The target is the FeoB-type G domain of the FeoA/FeoB iron transporter fusion protein from Porphyromonas gingivalis: VIRVALIGNPNCGKTSIFNRASGAHEHVGNYSGVTVEAKEGLFRHGDYKIEIIDLPGTYSLSPYSPEELYIRQYLSEETRPDLVLNVVDTCNLERNLYLTLQLKEMGLPVVIALNMFDEFEKKGDTFDYPALSAMLGIPMVPTVGRTGQGLPELFDTLISIHEG

The starting design is a 90-residue minibinder: MSEEERRDVRRLLRIFRIARRILREFGDDIILRRAALNAVANVLRDHGAAVFRDHPDFEEAFEFLEERRERLSEGNEELYREIERLIREQ

Backbone model:
């Protein structure tokens, strides 16, 4: 079983990816007695079971709010996941990069879902995400959570990183 | 300061280093330029500049931003001025 935490800014489409991925095995959990709620899902991809935890949305891991402190502690302690899936609203990459870099510096493997990629392309925007991916050492997969486009590739990538 | 605080400062200093690399390699890409500048601004907003003074990663990033001010501020003038203000304030 691969344990994956979903993290991203509020409204990045994280919930759409969660629901599409875990549609058959969704359930709700409560972690460590903190009033912040997270959802758990379990599904199979390839030869693996993937357990996803849908954490609250956040803009940073600075420890100034209960939600940020909870996420920071979750990622740093015995409950920590095997991988972090950082869901990014690609149209708002400029606001999302700070969280991504904070996640990278915590030392867990990170994969980015460049979500809402269809909306990003409709705007006529582009950036060299393969080159950025190589520079940061963080795989980046375009996704459209609303439709599920890109999710099989995303999960293939999660498995590939887990296998080493 | 505590060991945990020293680790946090080291992590934050690495964000300055990474942002500088992005600005060096992708400075012509307005999306990535703005993203890297916002990351720098957010570190400063959250933690102030004083805790980073005299650290090479911070000083090198600030020098890099000053050296390339004209190019890097294009299209991001307000954000760039905010970064400069945050550095001056502490």
């Amino acid at each position: 079983v691969i344990r994956v935490a979903l993290i991203g800014n509020p409204n990045c489409g994280k919930t759409s990816i969660f629901n599409r991925a875990s549609g058959a095995h969704e359930h709700v959990g409560n972690y460590s007695g903190v009033t912040v709620e997270a959802k758990e899902g379990l599904f199979r991809h390839g030869d693996y079971k993937i357990e996803i935890i849908d954490l609250p949305g956040t803009y940073s891991l600075s420890p100034y709010s209960p939600e940020e402190l909870y996420i920071r502690q979750y990622l740093s302690e015995e409950t920590r996941p095997d991988l972090v899936l950082n869901v990014v609203d690609t149209c708002n990459l400029e606001r999302n990069l700070y969280l991504t870099l904070q996640l990278k510096e915590m030392g867990l493997p990170v994969v980015i879902a460049l979500n809402m990629f269809d909306e990003f392309e409709k705007k006529g925007d582009t950036f060299d995400y393969p080159a950025l991916s190589a520079m940061l050492g963080i795989p980046m997969v375009p996704t459209v959570g609303r439709t599920g486009q890109g999710l099989p590739e995303l999960f293939d990538t999660l498995i590939s990183i887990h296998e080493g | 300061m505590s060991e945990e605080e020293r680790r946090d400062v080291r992590r934050l200093l690495r964000i300055f280093r990474i942002a500088r690399r992005i600005l060096r390699e992708f400075g012509d890409d307005i999306i990535l330029r703005r993203a890297a500048l916002n990351a720098v601004a957010n570190v400063l907003r959250d933690h102030g500049a004083a805790v980073f003074r005299d650290h090479p990663d911070f000083e090198e990033a600030f020098e890099f931003l000053e050296e390339r001010r004209e190019r890097l501020s294009e299209g991001n003038e307000e954000l760039y001025r905010e970064i400069e203000r945050l550095i001056r304030e502490q």

The binder's first two helices lie across a mostly helical site. There the target offers hydrophobic side chains, including L97, Y98, L101, L132 and M135, alongside charged R72, E94, K104 and E105 and loops bearing S62 and F127.

All structures and binding effects here are computed, not measured, and may be mistaken. Each mutant is compared with the reference, the best design so far.

## Mutant 1: Two arginines

Problem: On binder helix 1, R11 hydrogen-bonds to the backbone of target E105, and R14 forms a salt bridge with its side chain. Does R11T/R14H raise predicted binding?

Solution: It doesn't; it lowers it. Both new residues touch E105, and H14 hydrogen-bonds to it, but the backbone bond and salt bridge disappear. This acidic spot probably prefers positive partners.

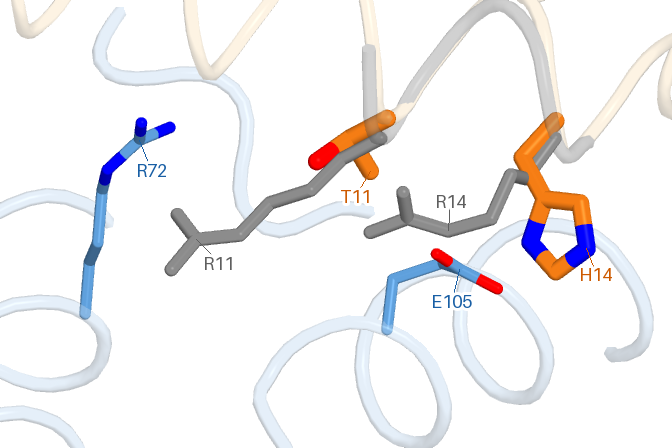
R11T/R14H near target R72 and E105, with old side chains gray, new ones orange and target residues blue. Each close-up shows one of several predicted models, with close polar atoms joined by dashes; the text goes by what most predictions agree on, which may be fewer bonds.

## Mutant 2: Positions 18 and 39

Problem: Binder I18 rests against target L101 and K104, while A39, on helix 2, touches target Y98. Is I18D/A39V predicted to be the better binder?

Solution: Yes, and it becomes the reference. D18 forms a salt bridge with K104 despite the like charge of target E105 nearby, and V39 reaches target L97, Y98 and L101. Either charge pairing or fuller packing could be responsible.

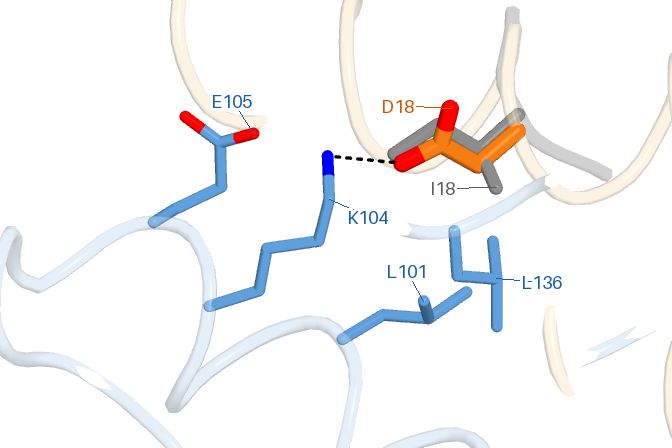
I18D among target L101, K104, E105 and L136.

## Mutant 3: Two smaller side chains

Problem: Binder I15 contacts target L101, Q102 and E105, and N42 meets target Y98. With I15T/N42A, would modelled binding get stronger?

Solution: No, it would stay about the same. T15 touches Y98 and L101, and A42 still meets Y98, so smaller residues seem adequate. Neither is kept from this mutant.

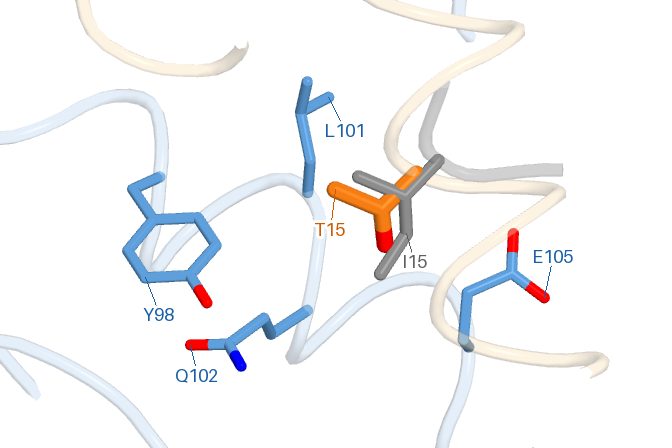
I15T beside target Y98, L101, Q102 and E105.

## Mutant 4: Moving an aspartate

Problem: Binder D18 pairs with target K104, and N42 touches target Y98; R53 and R71 have no lasting target contacts. Is the target expected to be bound less tightly after D18V/N42D/R53P/R71Y?

Solution: Yes, less tightly. V18 retains only target L101, and D42 puts a charge against Y98. The lost salt bridge is a plausible cause, though four substitutions share the result.

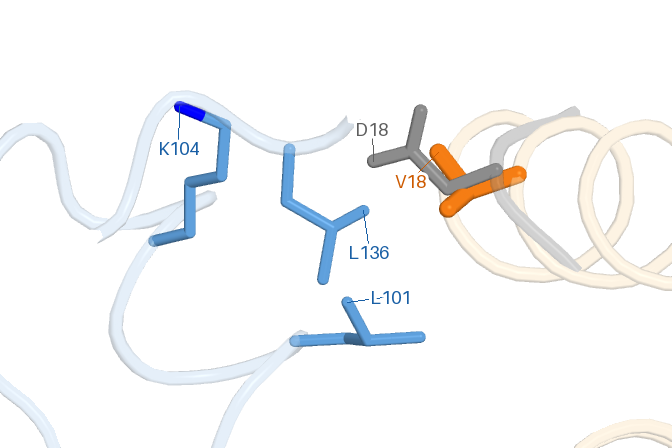
D18V with target L101, K104 and L136.

## Mutant 5: Around a methionine

Problem: Binder R21 and E25 both touch target M135, with R21 also hydrogen-bonding to its backbone. Does R21M/E25L raise predicted binding?

Solution: It doesn't; the prediction is flat. Both hydrophobic replacements lie against M135, perhaps just offsetting the lost hydrogen bond.

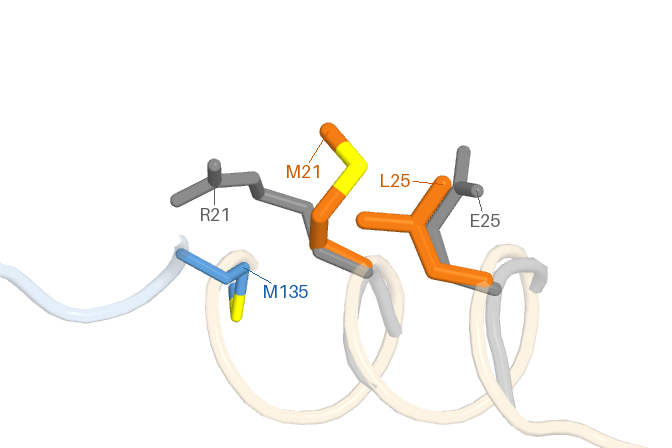
R21M/E25L beside target M135.

## Mutant 6: Around the first turn

Problem: Binder F26 covers target A131, L132 and M135, D29 grazes the neighboring target loop, and L32 meets that loop's F127. Is F26H/D29K/L32Y predicted to bind better?

Solution: No, it is predicted worse. Y32 gains a hydrogen bond to the backbone of target D128, but H26 keeps only M135 and K29 loses touch. Polar histidine may suit this hydrophobic patch poorly.

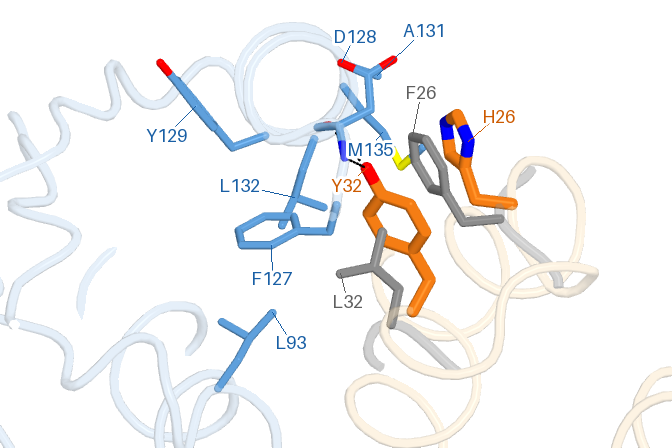
L32Y/F26H among target L93, F127, D128, Y129, A131, L132 and M135.

## Mutant 7: Adding a loop glycine

Problem: Binder I15 touches target L101, Q102 and E105, N42 touches target Y98, and loop residue D54 has no stable target contact. With I15T/N42A/D54G, would computed binding strengthen?

Solution: Yes, it would, and all three join the reference. T15 meets L101, A42 meets Y98, and G54 stays off the target. Comparison with mutant 3 points to D54G, at least in this combination. Contacts don't explain it; glycine may ease the loop's conformation.

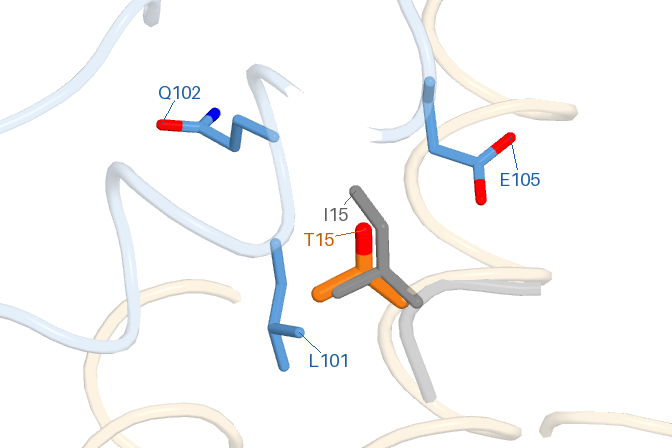
I15T near target L101, Q102 and E105.

## Mutant 8: Reversing a charge

Problem: Binder R21 bonds to the backbone of target M135 but sits near positive target K104, and V43 touches target Y98. Will modelled binding be looser after R21E/V43L?

Solution: No, about equally tight. E21 only brushes M135, while L43 keeps Y98. Relief from repulsion may balance the lost bond.

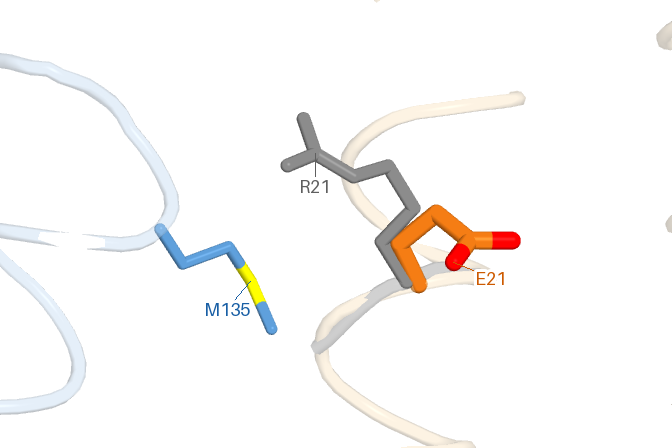
R21E next to target M135.

## Mutant 9: Both sides of the turn

Problem: Binder R21 and F26 share target M135, and R34 touches target E94; I30 has no regular target partner. Does R21E/F26M/I30P/R34K raise predicted binding?

Solution: It doesn't; little changes. E21 nearly loses M135, but K34 keeps E94, and M26 covers target D128, A131, L132 and M135. Methionine apparently reproduces much of phenylalanine's packing.

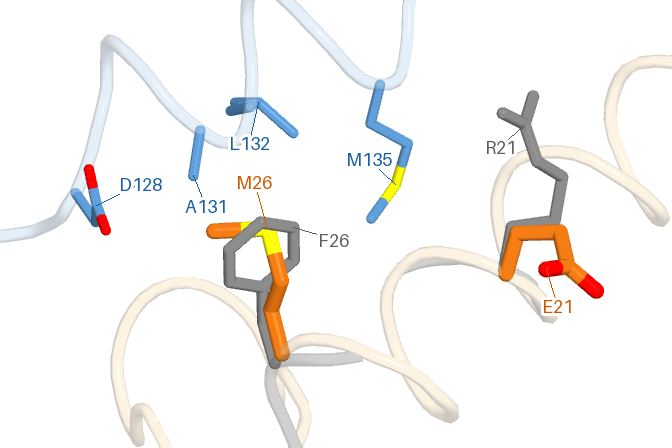
F26M/R21E with target D128, A131, L132 and M135.

## Mutant 10: Positions 8, 35 and 47

Problem: Binder D8 pairs with target R72, A35 nestles against target L93, E94 and L97, and H47 hydrogen-bonds to target S62. Is D8E/A35Y/H47L predicted to be the better binder?

Solution: No, it is predicted far worse. E8 keeps the salt bridge, L47 loses S62, and Y35 bonds to the backbones of L93 and E94. Despite those bonds, tyrosine may be too bulky here, although its effect isn't isolated.

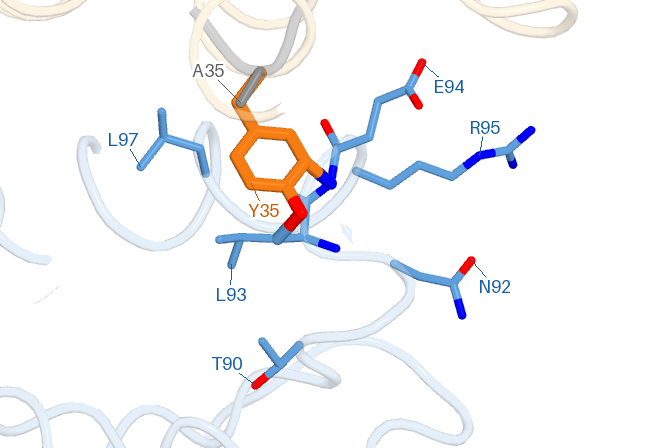
A35Y amid target T90, N92, L93, E94, R95 and L97.

## Mutant 11: Swapping a ring

Problem: Binder R34 touches target E94, and H47 bonds to target S62. If the binder carried R34K/H47F, would predicted binding get stronger?

Solution: No, it would hold steady. K34 keeps E94, and F47 leans on S62 without a hydrogen bond, suggesting that bond is dispensable.

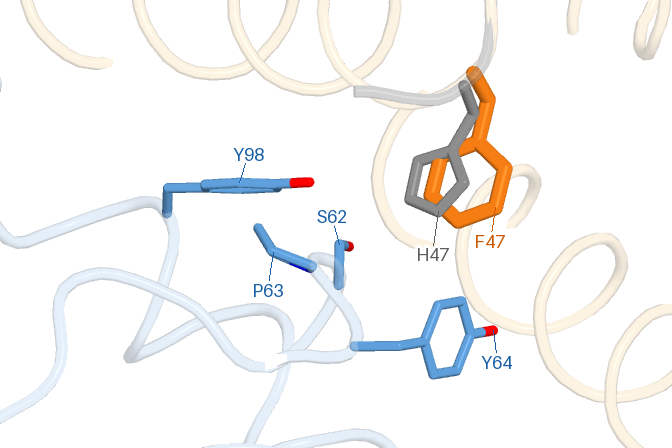
H47F near target S62, P63, Y64 and Y98.

## Mutant 12: Four nonpolar replacements

Problem: Binder F26 covers the target's L132 patch, A36 grazes target L97, A42 touches target Y98, and D46 hydrogen-bonds to target S62 and Y98. Will computed binding be looser after F26V/A36V/A42M/D46F?

Solution: Yes, far looser, and the binder shifts position. V26 loses contact, V36 meets target M135, and M42 and F46 settle on target Y98 and L101. D46's hydrogen bonds vanish, as does binder D8's salt bridge. Lost anchors and added bulk probably displace the binder together.

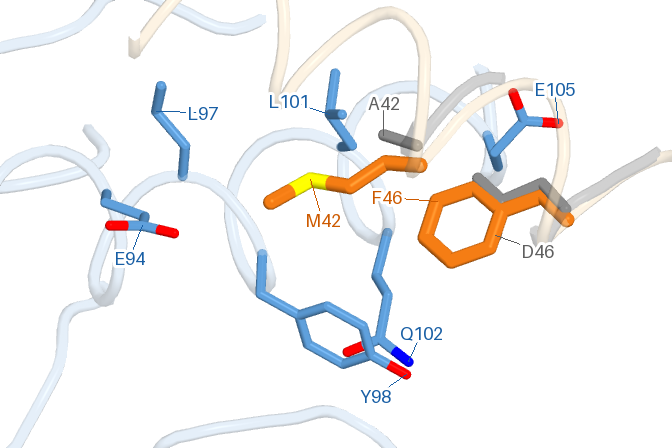
D46F/A42M near target E94, L97, Y98, L101, Q102 and E105, with the old binder overlaid on the new pose.

## Mutant 13: Threonine at 18

Problem: Binder D18, R34 and H47 engage target K104, E94 and S62, respectively. Does D18T/R34K/H47F raise predicted binding?

Solution: It doesn't; it lowers it. T18 touches only target L101, while K34 and F47 make little or no contact. Since R34K/H47F alone is neutral, D18T is implicated, probably through the lost salt bridge to K104.

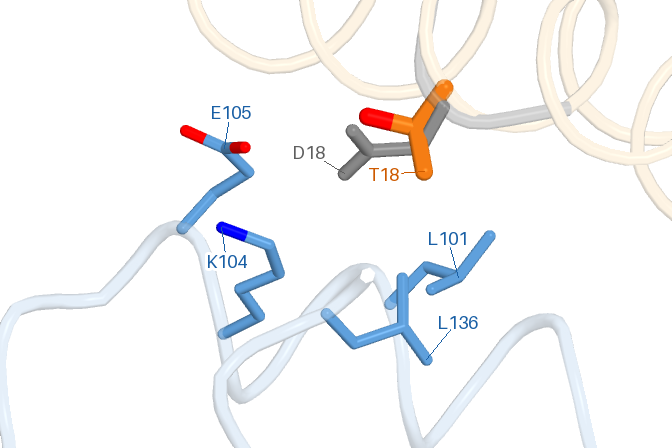
D18T among target L101, K104, E105 and L136.

## Mutant 14: Methionine and tyrosine

Problem: Binder F26 lies on target A131, L132 and M135, with R34 at target E94 and H47 at target S62. Is F26M/R34K/H47Y predicted to bind better?

Solution: No, it is predicted worse. M26 and K34 preserve those contacts, while Y47 only skims the S62 loop. Both F26M and R34K appear in neutral mutants, so tyrosine's fit or the combination may be responsible.

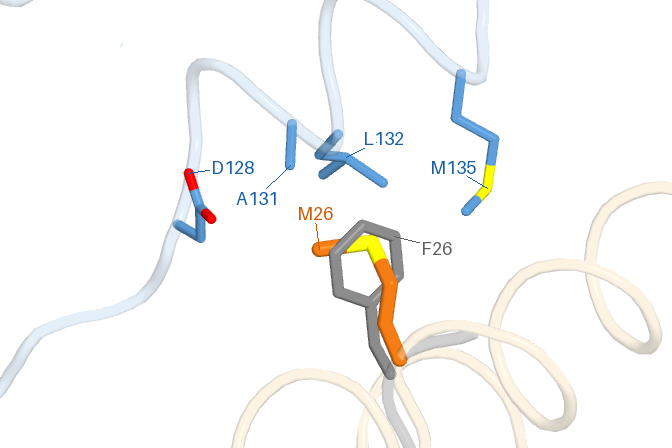
F26M against target D128, A131, L132 and M135.

## Mutant 15: Positions 21 and 38

Problem: Binder R21 bonds to target M135, and N38 brushes target E94. With R21E/N38A, would modelled binding strengthen?

Solution: No, it would stay about level. A38 rests on E94, and E21 touches M135 without the backbone bond, which again seems expendable.

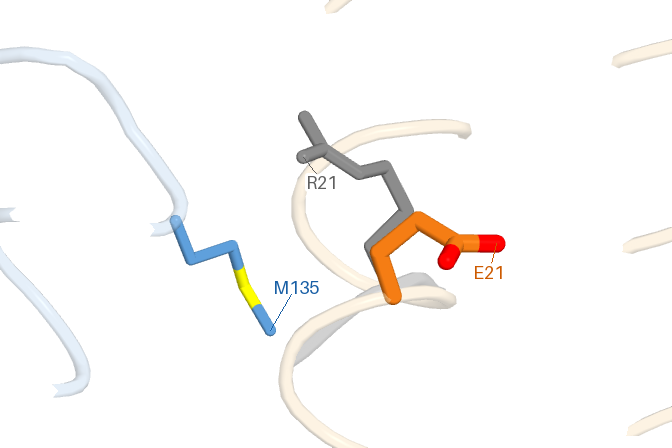
R21E beside target M135.

## Mutant 16: Across three helices

Problem: Binder L12 and N38 graze target Q102 and E94, respectively, R21 bonds to target M135, and binder F62, on helix 3, is off the interface. Will predicted binding be looser after L12A/R21L/N38A/F62R?

Solution: No, slightly tighter, making this the reference. A38 meets E94, L21 skims M135, and A12 and R62 have no lasting target contacts. The contacts offer no clear explanation for the small gain.

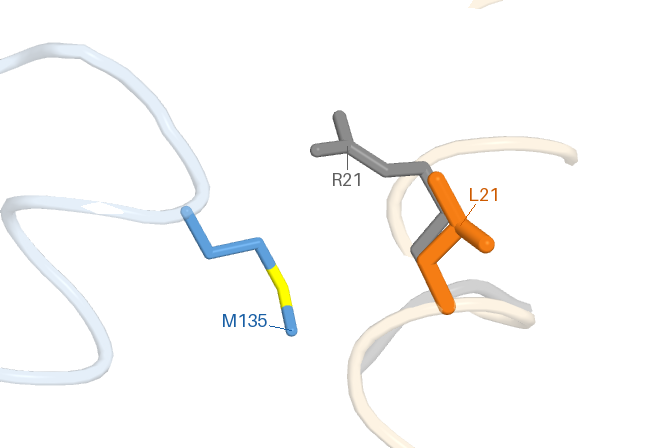
R21L next to target M135.

## Mutant 17: Alanine at 39

Problem: Binder V39 spans target L97, Y98 and L101, while R10 and A61 lie outside the interface. Does R10E/V39A/A61L raise predicted binding?

Solution: It doesn't; the result is flat. A39 keeps only Y98, hinting that valine's extra packing matters little and that I18D contributes more in mutant 2.

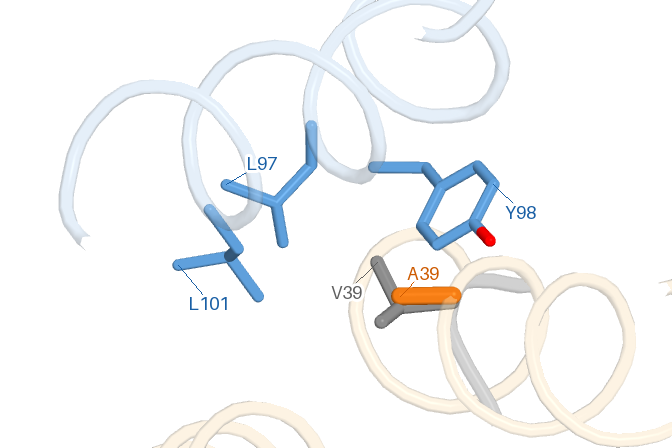
V39A with target L97, Y98 and L101.

## Mutant 18: Trimming helix 2

Problem: Binder V39 and A42 both touch target Y98, unlike P56 and R71 on helix 3. Is V39A/A42G/P56E/R71Q predicted to be the better binder?

Solution: No, it is predicted comparable. A39 still touches Y98, and the backbone of G42 hydrogen-bonds to it, possibly compensating for reduced packing.

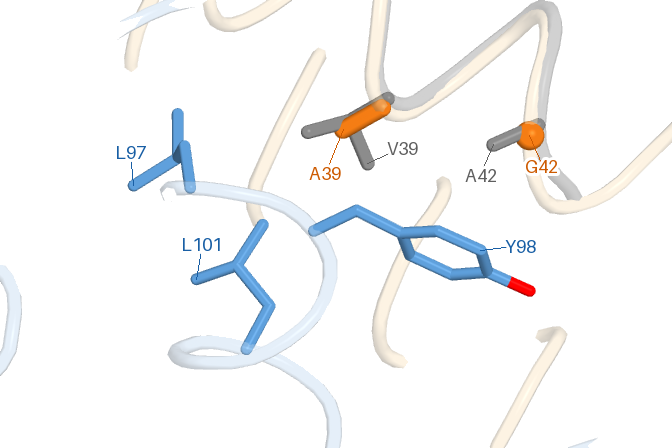
V39A/A42G beside target L97, Y98 and L101.

## Mutant 19: Asparagine at 42

Problem: Binder A42 meets target Y98, while L86, on helix 4, has no stable target contact. With A42N/L86A, would computed binding get stronger?

Solution: No, it would remain about the same. N42 also rests on Y98, which seems to accept either small neighbor.

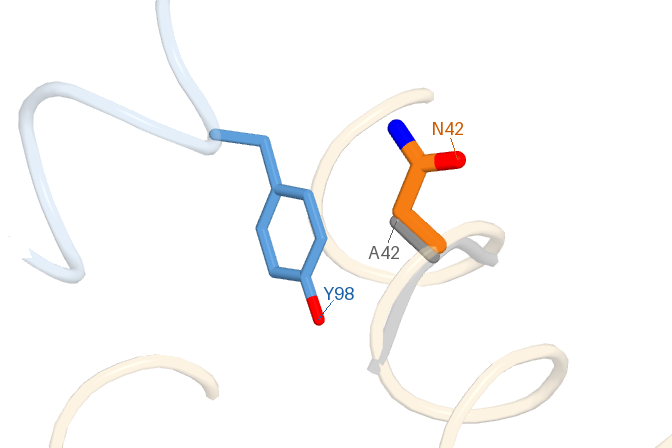
A42N next to target Y98.

## What this target wants

The best design overall is mutant 16, which carries L12A/I15T/I18D/R21L/N38A/A39V/N42A/D54G/F62R and is predicted to bind far better than the start: MSEEERRDVRRALRTFRDARLILREFGDDIILRRAALAVVAAVLRDHGAAVFRGHPDFEEAREFLEERRERLSEGNEELYREIERLIREQ

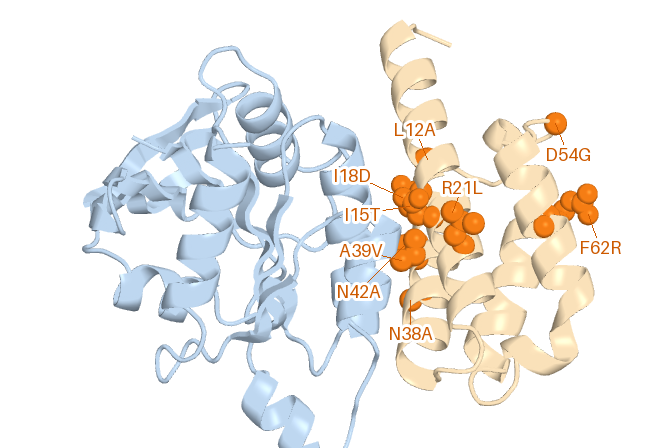
The final complex, with the target pale blue, the binder pale orange and side chains that differ from the start as orange spheres.

Along binder helix 1, the predictions favor complementary charges: aspartate at 18 for target K104, and arginines at 11 and 14, tested only together, for target E105. Binder D8 adds a salt bridge to target R72. Position 26 appears to need a large hydrophobic side chain, such as phenylalanine, to cover target A131, L132 and M135.

Along helix 2, they favor compact residues at 35, 39 and 42 against the target's L93 to L101 stretch, with binder D46 hydrogen-bonding to target S62 and Y98. Binder I31 and L32 supply hydrophobic contacts with target F120 and F127. Binder positions 21 and 34 tolerate change, and glycine is favored at loop position 54, away from the target.

The predictions argue against removing the charge pairs or putting a small or polar residue at 26. The largest predicted losses accompany bulky residues at 35, or at 42 and 46, though each comes with other substitutions.